The binder covers a mixed surface on its target, a DUF2255 family protein from Lactobacillus. Part of that surface is helical and largely nonpolar, and part is a stretch of strand and loops carrying acidic and basic side chains.

Target sequence: MTEWTSEELKDFADVEALQNRPYEDDGKTFEQDIPTWTVPAGGKLYVRGAKGGDTKWVAFGTKNGGQVAVNGKKYEVDYELVTGPAEIEAVTAAFKNKYPAGPILTMMTGKVAESATVKLVKR

Starting binder: QSFLDILYDAELLSVTENPEYNIYHLRIRTKDGRDLEILYFYYKNYPDYDPFVFVWDPETGDSYIVDLDPDDPEDREIIRLLEEAIREGLARQ

Modelled complex:
Amino acid sequence: MTEWTSEELKDFADVEALQNRPYEDDGKTFEQDIPTWTVPAGGKLYVRGAKGGDTKWVAFGTKNGGQVAVNGKKYEVDYELVTGPAEIEAVTAAFKNKYPAGPILTMMTGKVAESATVKLVKR
Amino acid sequence: QSFLDILYDAELLSVTENPEYNIYHLRIRTKDGRDLEILYFYYKNYPDYDPFVFVWDPETGDSYIVDLDPDDPEDREIIRLLEEAIREGLARQ
């Protein structure tokens, strides 16, 4: 099992967004390559689906894995939906600590986004 | 249909831009006189990613998502109205 190092988590904590690149079914082509808000929490790394879990990127990521990138560094990851309420609450708190108050944070900390909390697990 | 029924007036408040998408923040007034806020998401490089609207009531905290299908006539009218409000708001800069 490959854990995120403290230095890697700091890289993600210090940027506004990672590049989020889930694979299509061929395991080679990216379904998307879009900047996505990210937070470390409790030694783990997270993103959220603003529209919930029924989007293409969440579906392809959870099925096929993908790549995330920060500061030119690339990591192969698995995407795991988080179901535990306490873990979801910790991630919501981390978003509120990292990002300024406003409508985008309201969306990302709302019930739809919380239900699509995704843990990024290094392969 | 129900989102078109509540959309009465819209005013652009702010824009967040990056190379892949824009997020337009608008205030809307409903036909029954409530003020709601929306985020209108527009994807620039992904033609199969339809736009969507995040709607929230800042007073109650209630929120929901409206997916907009450009092939649906009612959703096309919503898109047109929002984009007109955006264009007017940008012109006032």

The structures here, and every verdict on whether a mutation strengthens, weakens or maintains binding, come from computation rather than measurement. Each step mutates the binder and is compared with the baseline, the best design up to that point.

## Step 1: Phe41Arg

The binder's Phe41, on its third strand, rests against the target's Met107. What does Phe41Arg do?

Result: The mutation is computed to be strongly unfavorable. No reliable bound arrangement emerges, probably because a charged group is a poor partner for a nonpolar methionine.

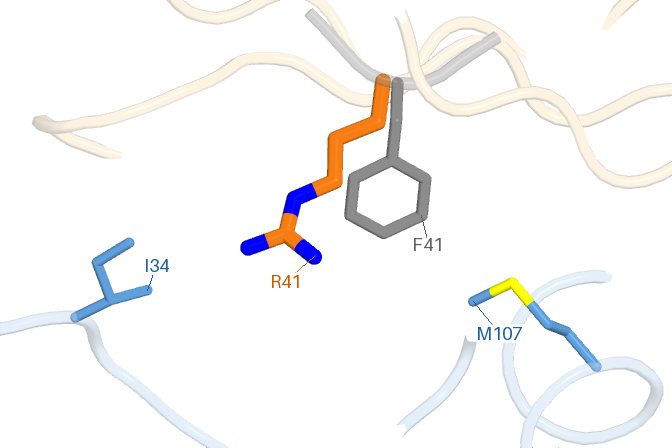
Phe41Arg, overlaid on the earlier design's pose near Ile34 and Met107, with the old side chain gray, the new one orange and target residues blue. Only one of the repeated predictions is pictured each time, with dashes for its possible hydrogen bonds; a bond that most other predictions lack is treated as absent in the text.

## Step 2: Leu39Glu and Phe41Glu

On the same strand, Leu39 touches the target's Pro103, Ile104 and Met107, beside Phe41 on Met107. How do Leu39Glu and Phe41Glu fare together?

Result: This pair is computed to be highly unfavorable, and the binder cannot be placed with confidence. Burying carboxylates against a nonpolar helix likely costs too much, though their separate effects are unknown.

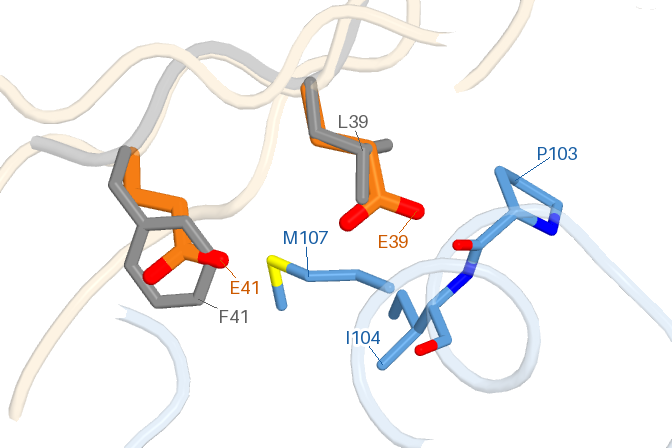
Leu39Glu and Phe41Glu, overlaid on the earlier design's pose with the target's Pro103, Ile104 and Met107.

## Step 3: His25Arg and Tyr49Leu

His25, on the second strand, contacts the target's Pro103. Tyr49, in a loop, hydrogen-bonds to the target's Glu31 and Gln32 and leans on Glu31 and Ile34. What follows from His25Arg with Tyr49Leu?

Result: The combination is computed to be very unfavorable, leaving the binding mode uncertain. Arginine brings charge toward the proline and leucine lacks tyrosine's hydroxyl, so either could be responsible.

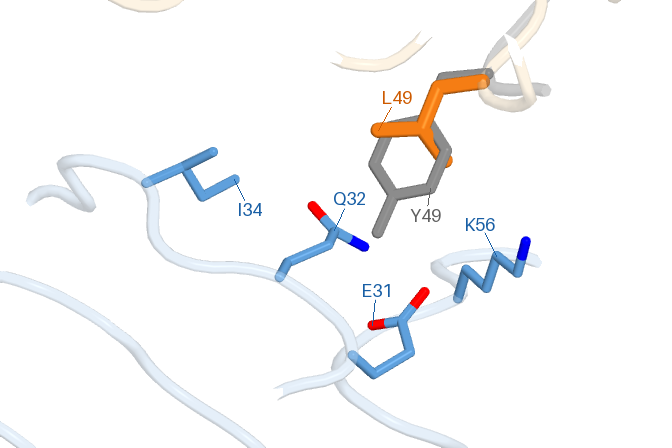
Tyr49Leu with the target's Glu31, Gln32, Ile34 and Lys56.

## Step 4: Asn18Ile

Asn18, on the first strand, only grazes the target's Pro35. Does Asn18Ile matter?

Result: It is computed to be favorable and becomes the baseline. Ile18 merely brushes the target's Ile104, but the neighboring loop shifts. The binder's Tyr21 leaves Ile34 to stack and hydrogen-bond with Trp37, while its Glu20 leaves Ile34 and Pro35 and ends up near Glu16, a like charge. The gain may come from this repositioning more than from direct contact.

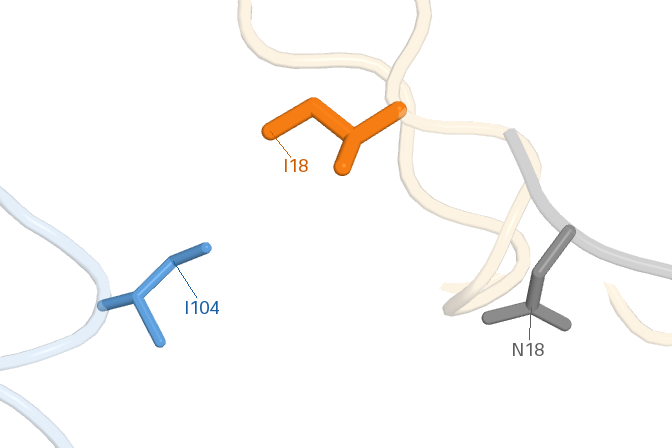
Asn18Ile and the target's Ile104, with the old binder overlaid on the new pose.

## Step 5: Phe54Met

Phe54, on the fourth strand, lies against the target's Thr106 and Met107. What happens with Phe54Met?

Result: The swap is computed to be unfavorable. Met54 keeps Met107 but trades Thr106 for Pro103, and the binder's Tyr46 and Tyr49 gain contacts without making up the difference. A flexible chain probably fills this space less well than a flat ring.

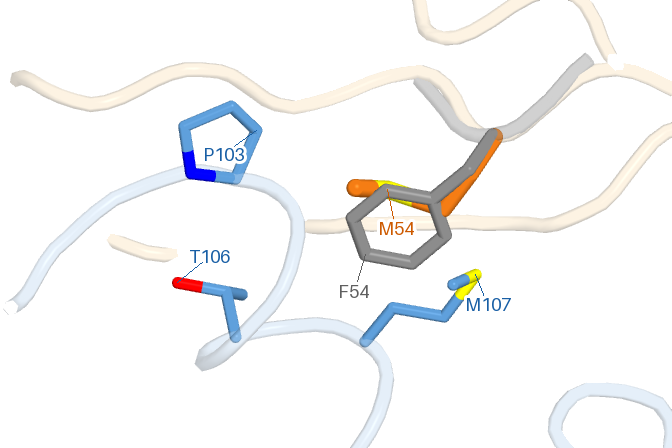
Phe54Met with the target's Pro103, Thr106 and Met107.

## Step 6: Phe54Val and Trp56Asn

Next to Phe54 and its partners Thr106 and Met107, the binder's Trp56 covers the target's Gly102, Pro103 and Thr106. What do Phe54Val and Trp56Asn do together?

Result: They are computed to be strongly unfavorable. Val54 reaches only Met107, while Asn56 touches Thr106 and hydrogen-bonds to the backbone of Pro103. That bond apparently cannot repay the lost aromatic surface.

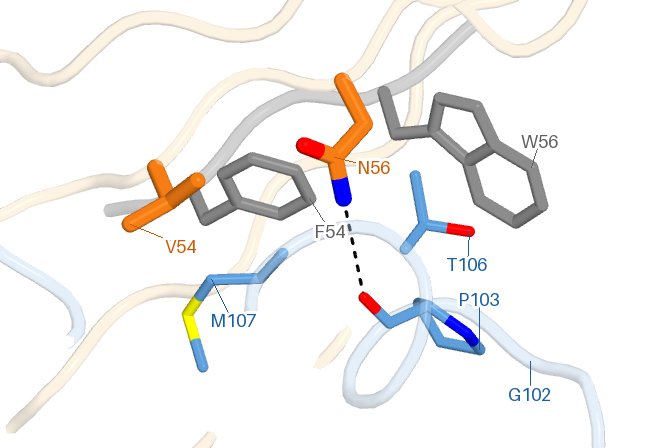
Phe54Val and Trp56Asn with the target's Gly102, Pro103, Thr106 and Met107.

## Step 7: Phe54Leu

How does Phe54Leu, a branched hydrocarbon in place of the ring on the target's Thr106 and Met107, compare?

Result: Leucine is computed to be very unfavorable. It touches Pro103 and Met107, and the binder's Ile23, His25 and Leu39 lose their contacts with Ile104, Pro103 and Met107, respectively. The ring seems to help seat the surrounding sheet.

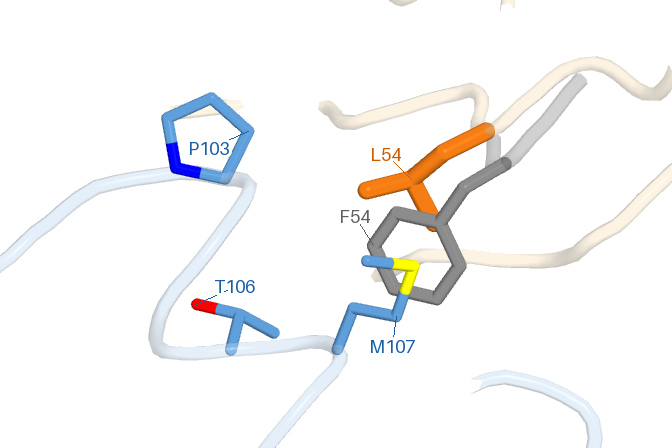
Phe54Leu with the target's Pro103, Thr106 and Met107.

## Step 8: Phe54Val

What does Phe54Val do alone at the contact with the target's Thr106 and Met107, with Trp56 in place?

Result: This too is computed to be strongly unfavorable. Val54 misses Thr106, and the binder's Ile23 and Leu39 lose Ile104 and Met107, although its Asp48 gains a salt bridge to Lys56. Valine is probably too short. Since it does so much damage alone, step 6 cannot establish the value of Trp56.

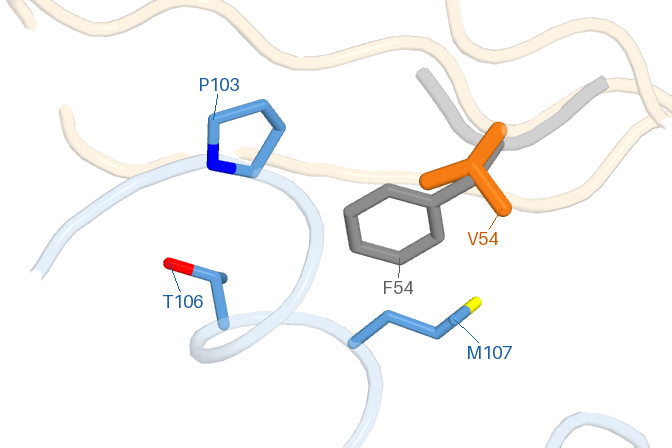
Phe54Val with the target's Pro103, Thr106 and Met107.

## Step 9: Leu39Asp

Leu39 nestles among the target's Pro103, Ile104 and Met107. What is the effect of Leu39Asp?

Result: The change is computed to be highly unfavorable. The binder adopts a different pose, with Asp39 scarcely reaching Pro103. As step 2 suggested, this patch appears to offer a carboxylate nothing in return for shedding its water.

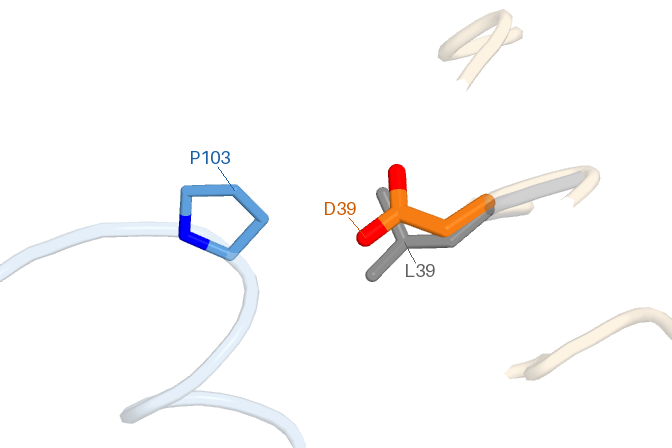
Leu39Asp and the target's Pro103, with the old binder overlaid on the new pose.

## Step 10: Ile23Asp and Phe54Met

Ile23, on the second strand, meets the target's Ile104, and Phe54 meets Thr106 and Met107. How does Ile23Asp combine with Phe54Met?

Result: Together they are computed to be strongly unfavorable, with no dependable pose. Phe54Met alone was milder, so a charge facing Ile104 probably adds to the harm.

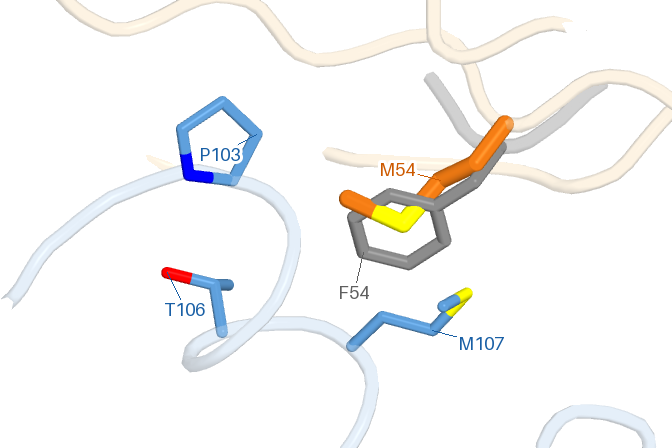
Phe54Met with the target's Pro103, Thr106 and Met107.

## Step 11: Glu20Arg

The binder's loop residue Glu20 sits near the target's Glu16. What does reversing the charge with Glu20Arg do?

Result: The reversal is computed to be favorable and joins Ile18 in the baseline. Arg20 forms a salt bridge with Glu16 and lies along Pro35. Elsewhere, the binder's Tyr46 hydrogen-bonds to the backbone of Asp33, and its Tyr49 contacts Lys56. Turning repulsion into attraction is the likely benefit.

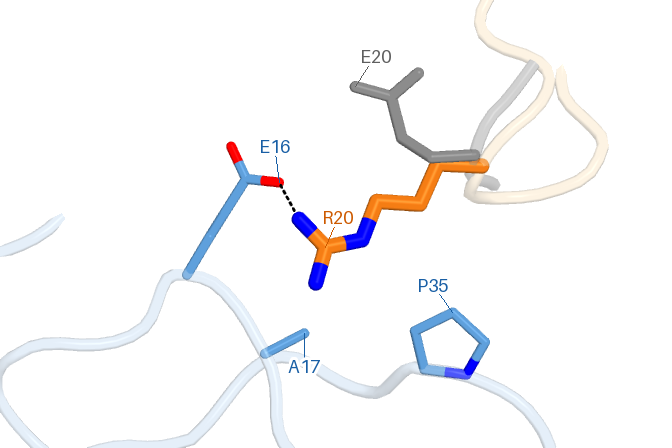
Glu20Arg with the target's Glu16, Ala17 and Pro35.

## Step 12: Phe52Trp and Ile65Phe

Phe52 and Ile65, on the fourth and fifth strands, both touch the target's Lys51. What comes of enlarging them through Phe52Trp and Ile65Phe?

Result: The pair is computed to be favorable, and both are carried forward. Each keeps Lys51 and reaches Met107, and Phe65 also meets Ala50 and Val112. The larger rings probably extend the buried nonpolar surface, though neither can be credited alone.

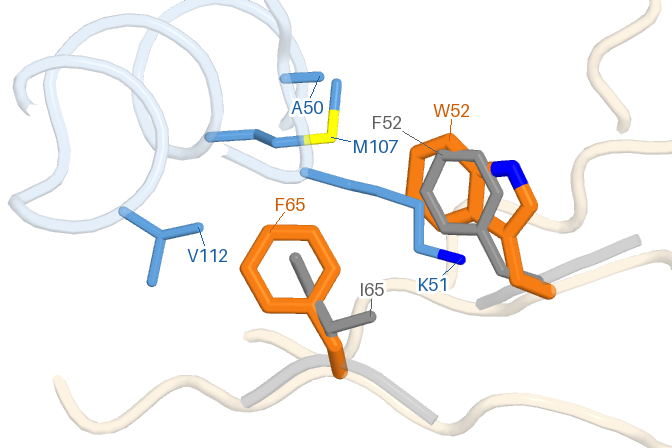
Phe52Trp and Ile65Phe with the target's Ala50, Lys51, Met107 and Val112.

## Step 13: Asp67Asn

Asp67, on the fifth strand, forms a salt bridge with the target's Lys51 but also lies near its Asp54. How does Asp67Asn fare?

Result: It is computed to be neutral, so the baseline stands. Asn67 hydrogen-bonds to Lys51. Removing the charge gives up both an attraction and a repulsion, which may roughly cancel.

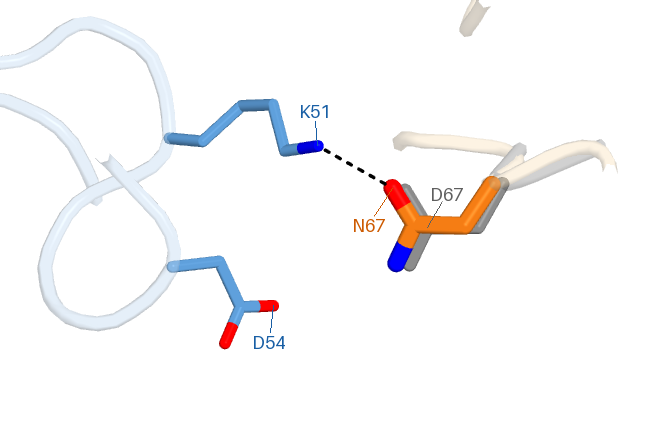
Asp67Asn with the target's Lys51 and Asp54.

## Step 14: Arg20Lys

Arg20 pairs with the target's Glu16 and touches Pro35. Does Arg20Lys change anything?

Result: Lysine is computed to be about equivalent, and arginine stays. Lys20 keeps the salt bridge without touching Pro35, suggesting that the positive charge is what counts.

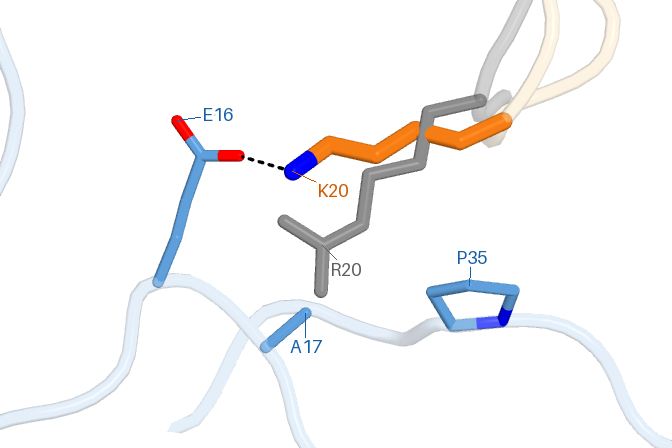
Arg20Lys with the target's Glu16, Ala17 and Pro35.

## Step 15: Ile18Leu and Asp67Leu

Ile18 brushes the target's Ile104, while Asp67 pairs with Lys51 near Asp54. What about Ile18Leu with Asp67Leu?

Result: The two are computed to be neutral overall and are not kept. Leu18 still skims Ile104, Leu67 hardly reaches Lys51 or Asp54, and the binder's Trp52 picks up Ala50. The salt bridge again looks dispensable.

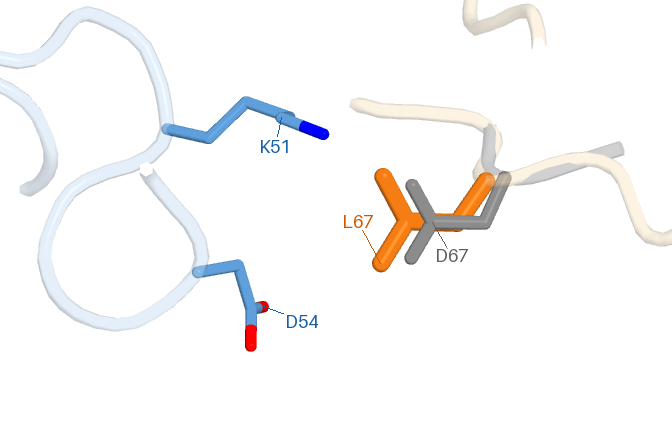
Asp67Leu with the target's Lys51 and Asp54.

## Step 16: His25Trp and Tyr49Asp

His25 rests on the target's Pro103, and Tyr49 now hydrogen-bonds to Glu31 and lies against Glu31 and Lys56. How do His25Trp and Tyr49Asp compare?

Result: Their joint effect is computed to be negligible, leaving the baseline unchanged. Trp25 retains Pro103, Asp49 forms a salt bridge with Lys56, and the binder's Phe65 loses Ala50. One ring may substitute for another, and one polar contact for another.

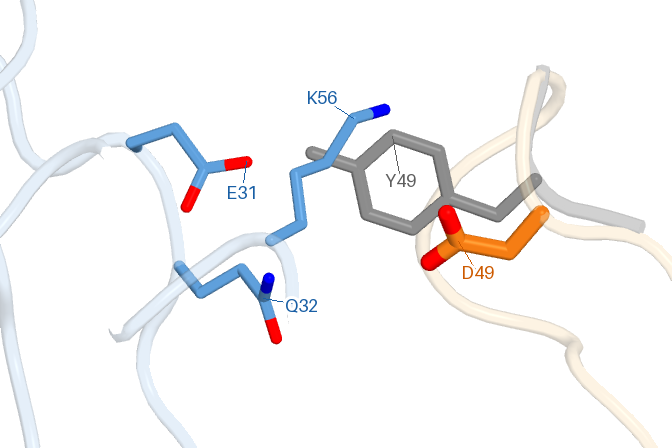
Tyr49Asp with the target's Glu31, Gln32 and Lys56.

## Step 17: Glu37Asp and Tyr49Ile

Glu37, on the third strand, touches the target's Pro103, while Tyr49 engages Glu31 and Lys56. What happens with Glu37Asp and Tyr49Ile?

Result: This variant is computed to be neutral and is set aside. Asp37 keeps Pro103, but Ile49 has no lasting contact with the target. Tyr49 thus seems replaceable, which casts suspicion on His25Arg in step 3, although that baseline was different.

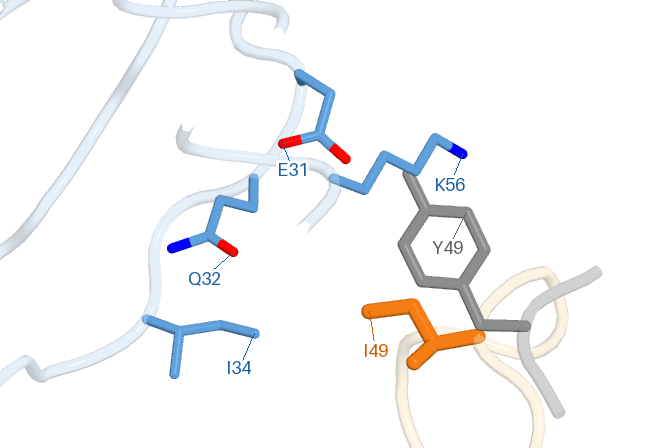
Tyr49Ile with the target's Glu31, Gln32, Ile34 and Lys56.

## Step 18: Ile18Val

Ile18 makes only glancing contact with the target's Ile104. What does shortening it with Ile18Val do?

Result: Valine is computed to be no better or worse, so isoleucine remains. Val18 has no consistent target contact, which fits an indirect role for this position.

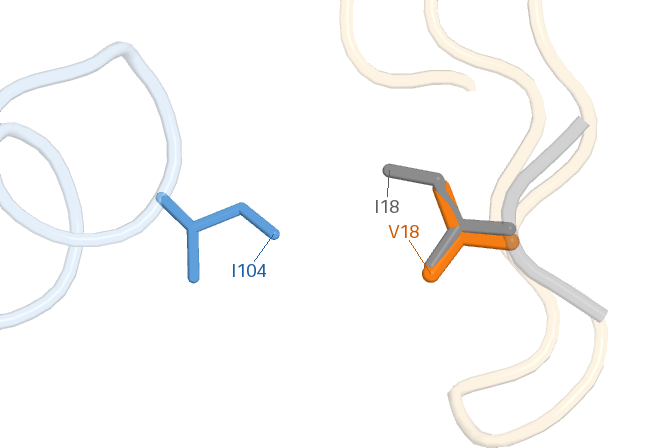
Ile18Val with the target's Ile104.

## What the target wants

The best design is the one from step 12, carrying Asn18Ile, Glu20Arg, Phe52Trp and Ile65Phe. It is predicted to bind far better than the starting binder, with a confidently modelled interface.

Final binder: QSFLDILYDAELLSVTEIPRYNIYHLRIRTKDGRDLEILYFYYKNYPDYDPWVFVWDPETGDSYFVDLDPDDPEDREIIRLLEEAIREGLARQ

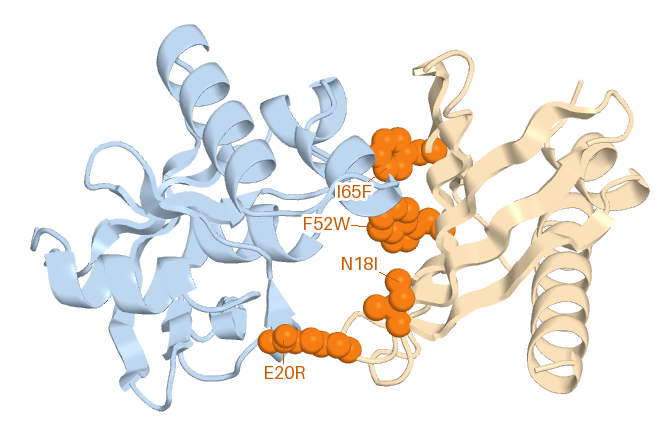
The final complex, with the target pale blue, the binder pale orange and side chains that differ from the start as orange spheres.

The predictions favor a nonpolar sheet over the target's Pro103, Ile104, Thr106 and Met107. The binder's Leu39, Phe41 and Phe54 carry this core, flanked by Ile23, Trp56 and a ring at position 25. Large aromatics at 52 and 65, tested as a pair, extend it toward the target's Lys51 and Val112.

At the edge, the predictions favor a positive residue at binder position 20 facing the target's Glu16, and an aliphatic one at 18, with Tyr21 against the target's Trp37. Binder positions 49 and 67 appear tolerant. The changes to avoid are charges at 39 or 41, probably also an acid at 23, and replacing the ring at 54 with a smaller or more flexible side chain, even a hydrophobic one.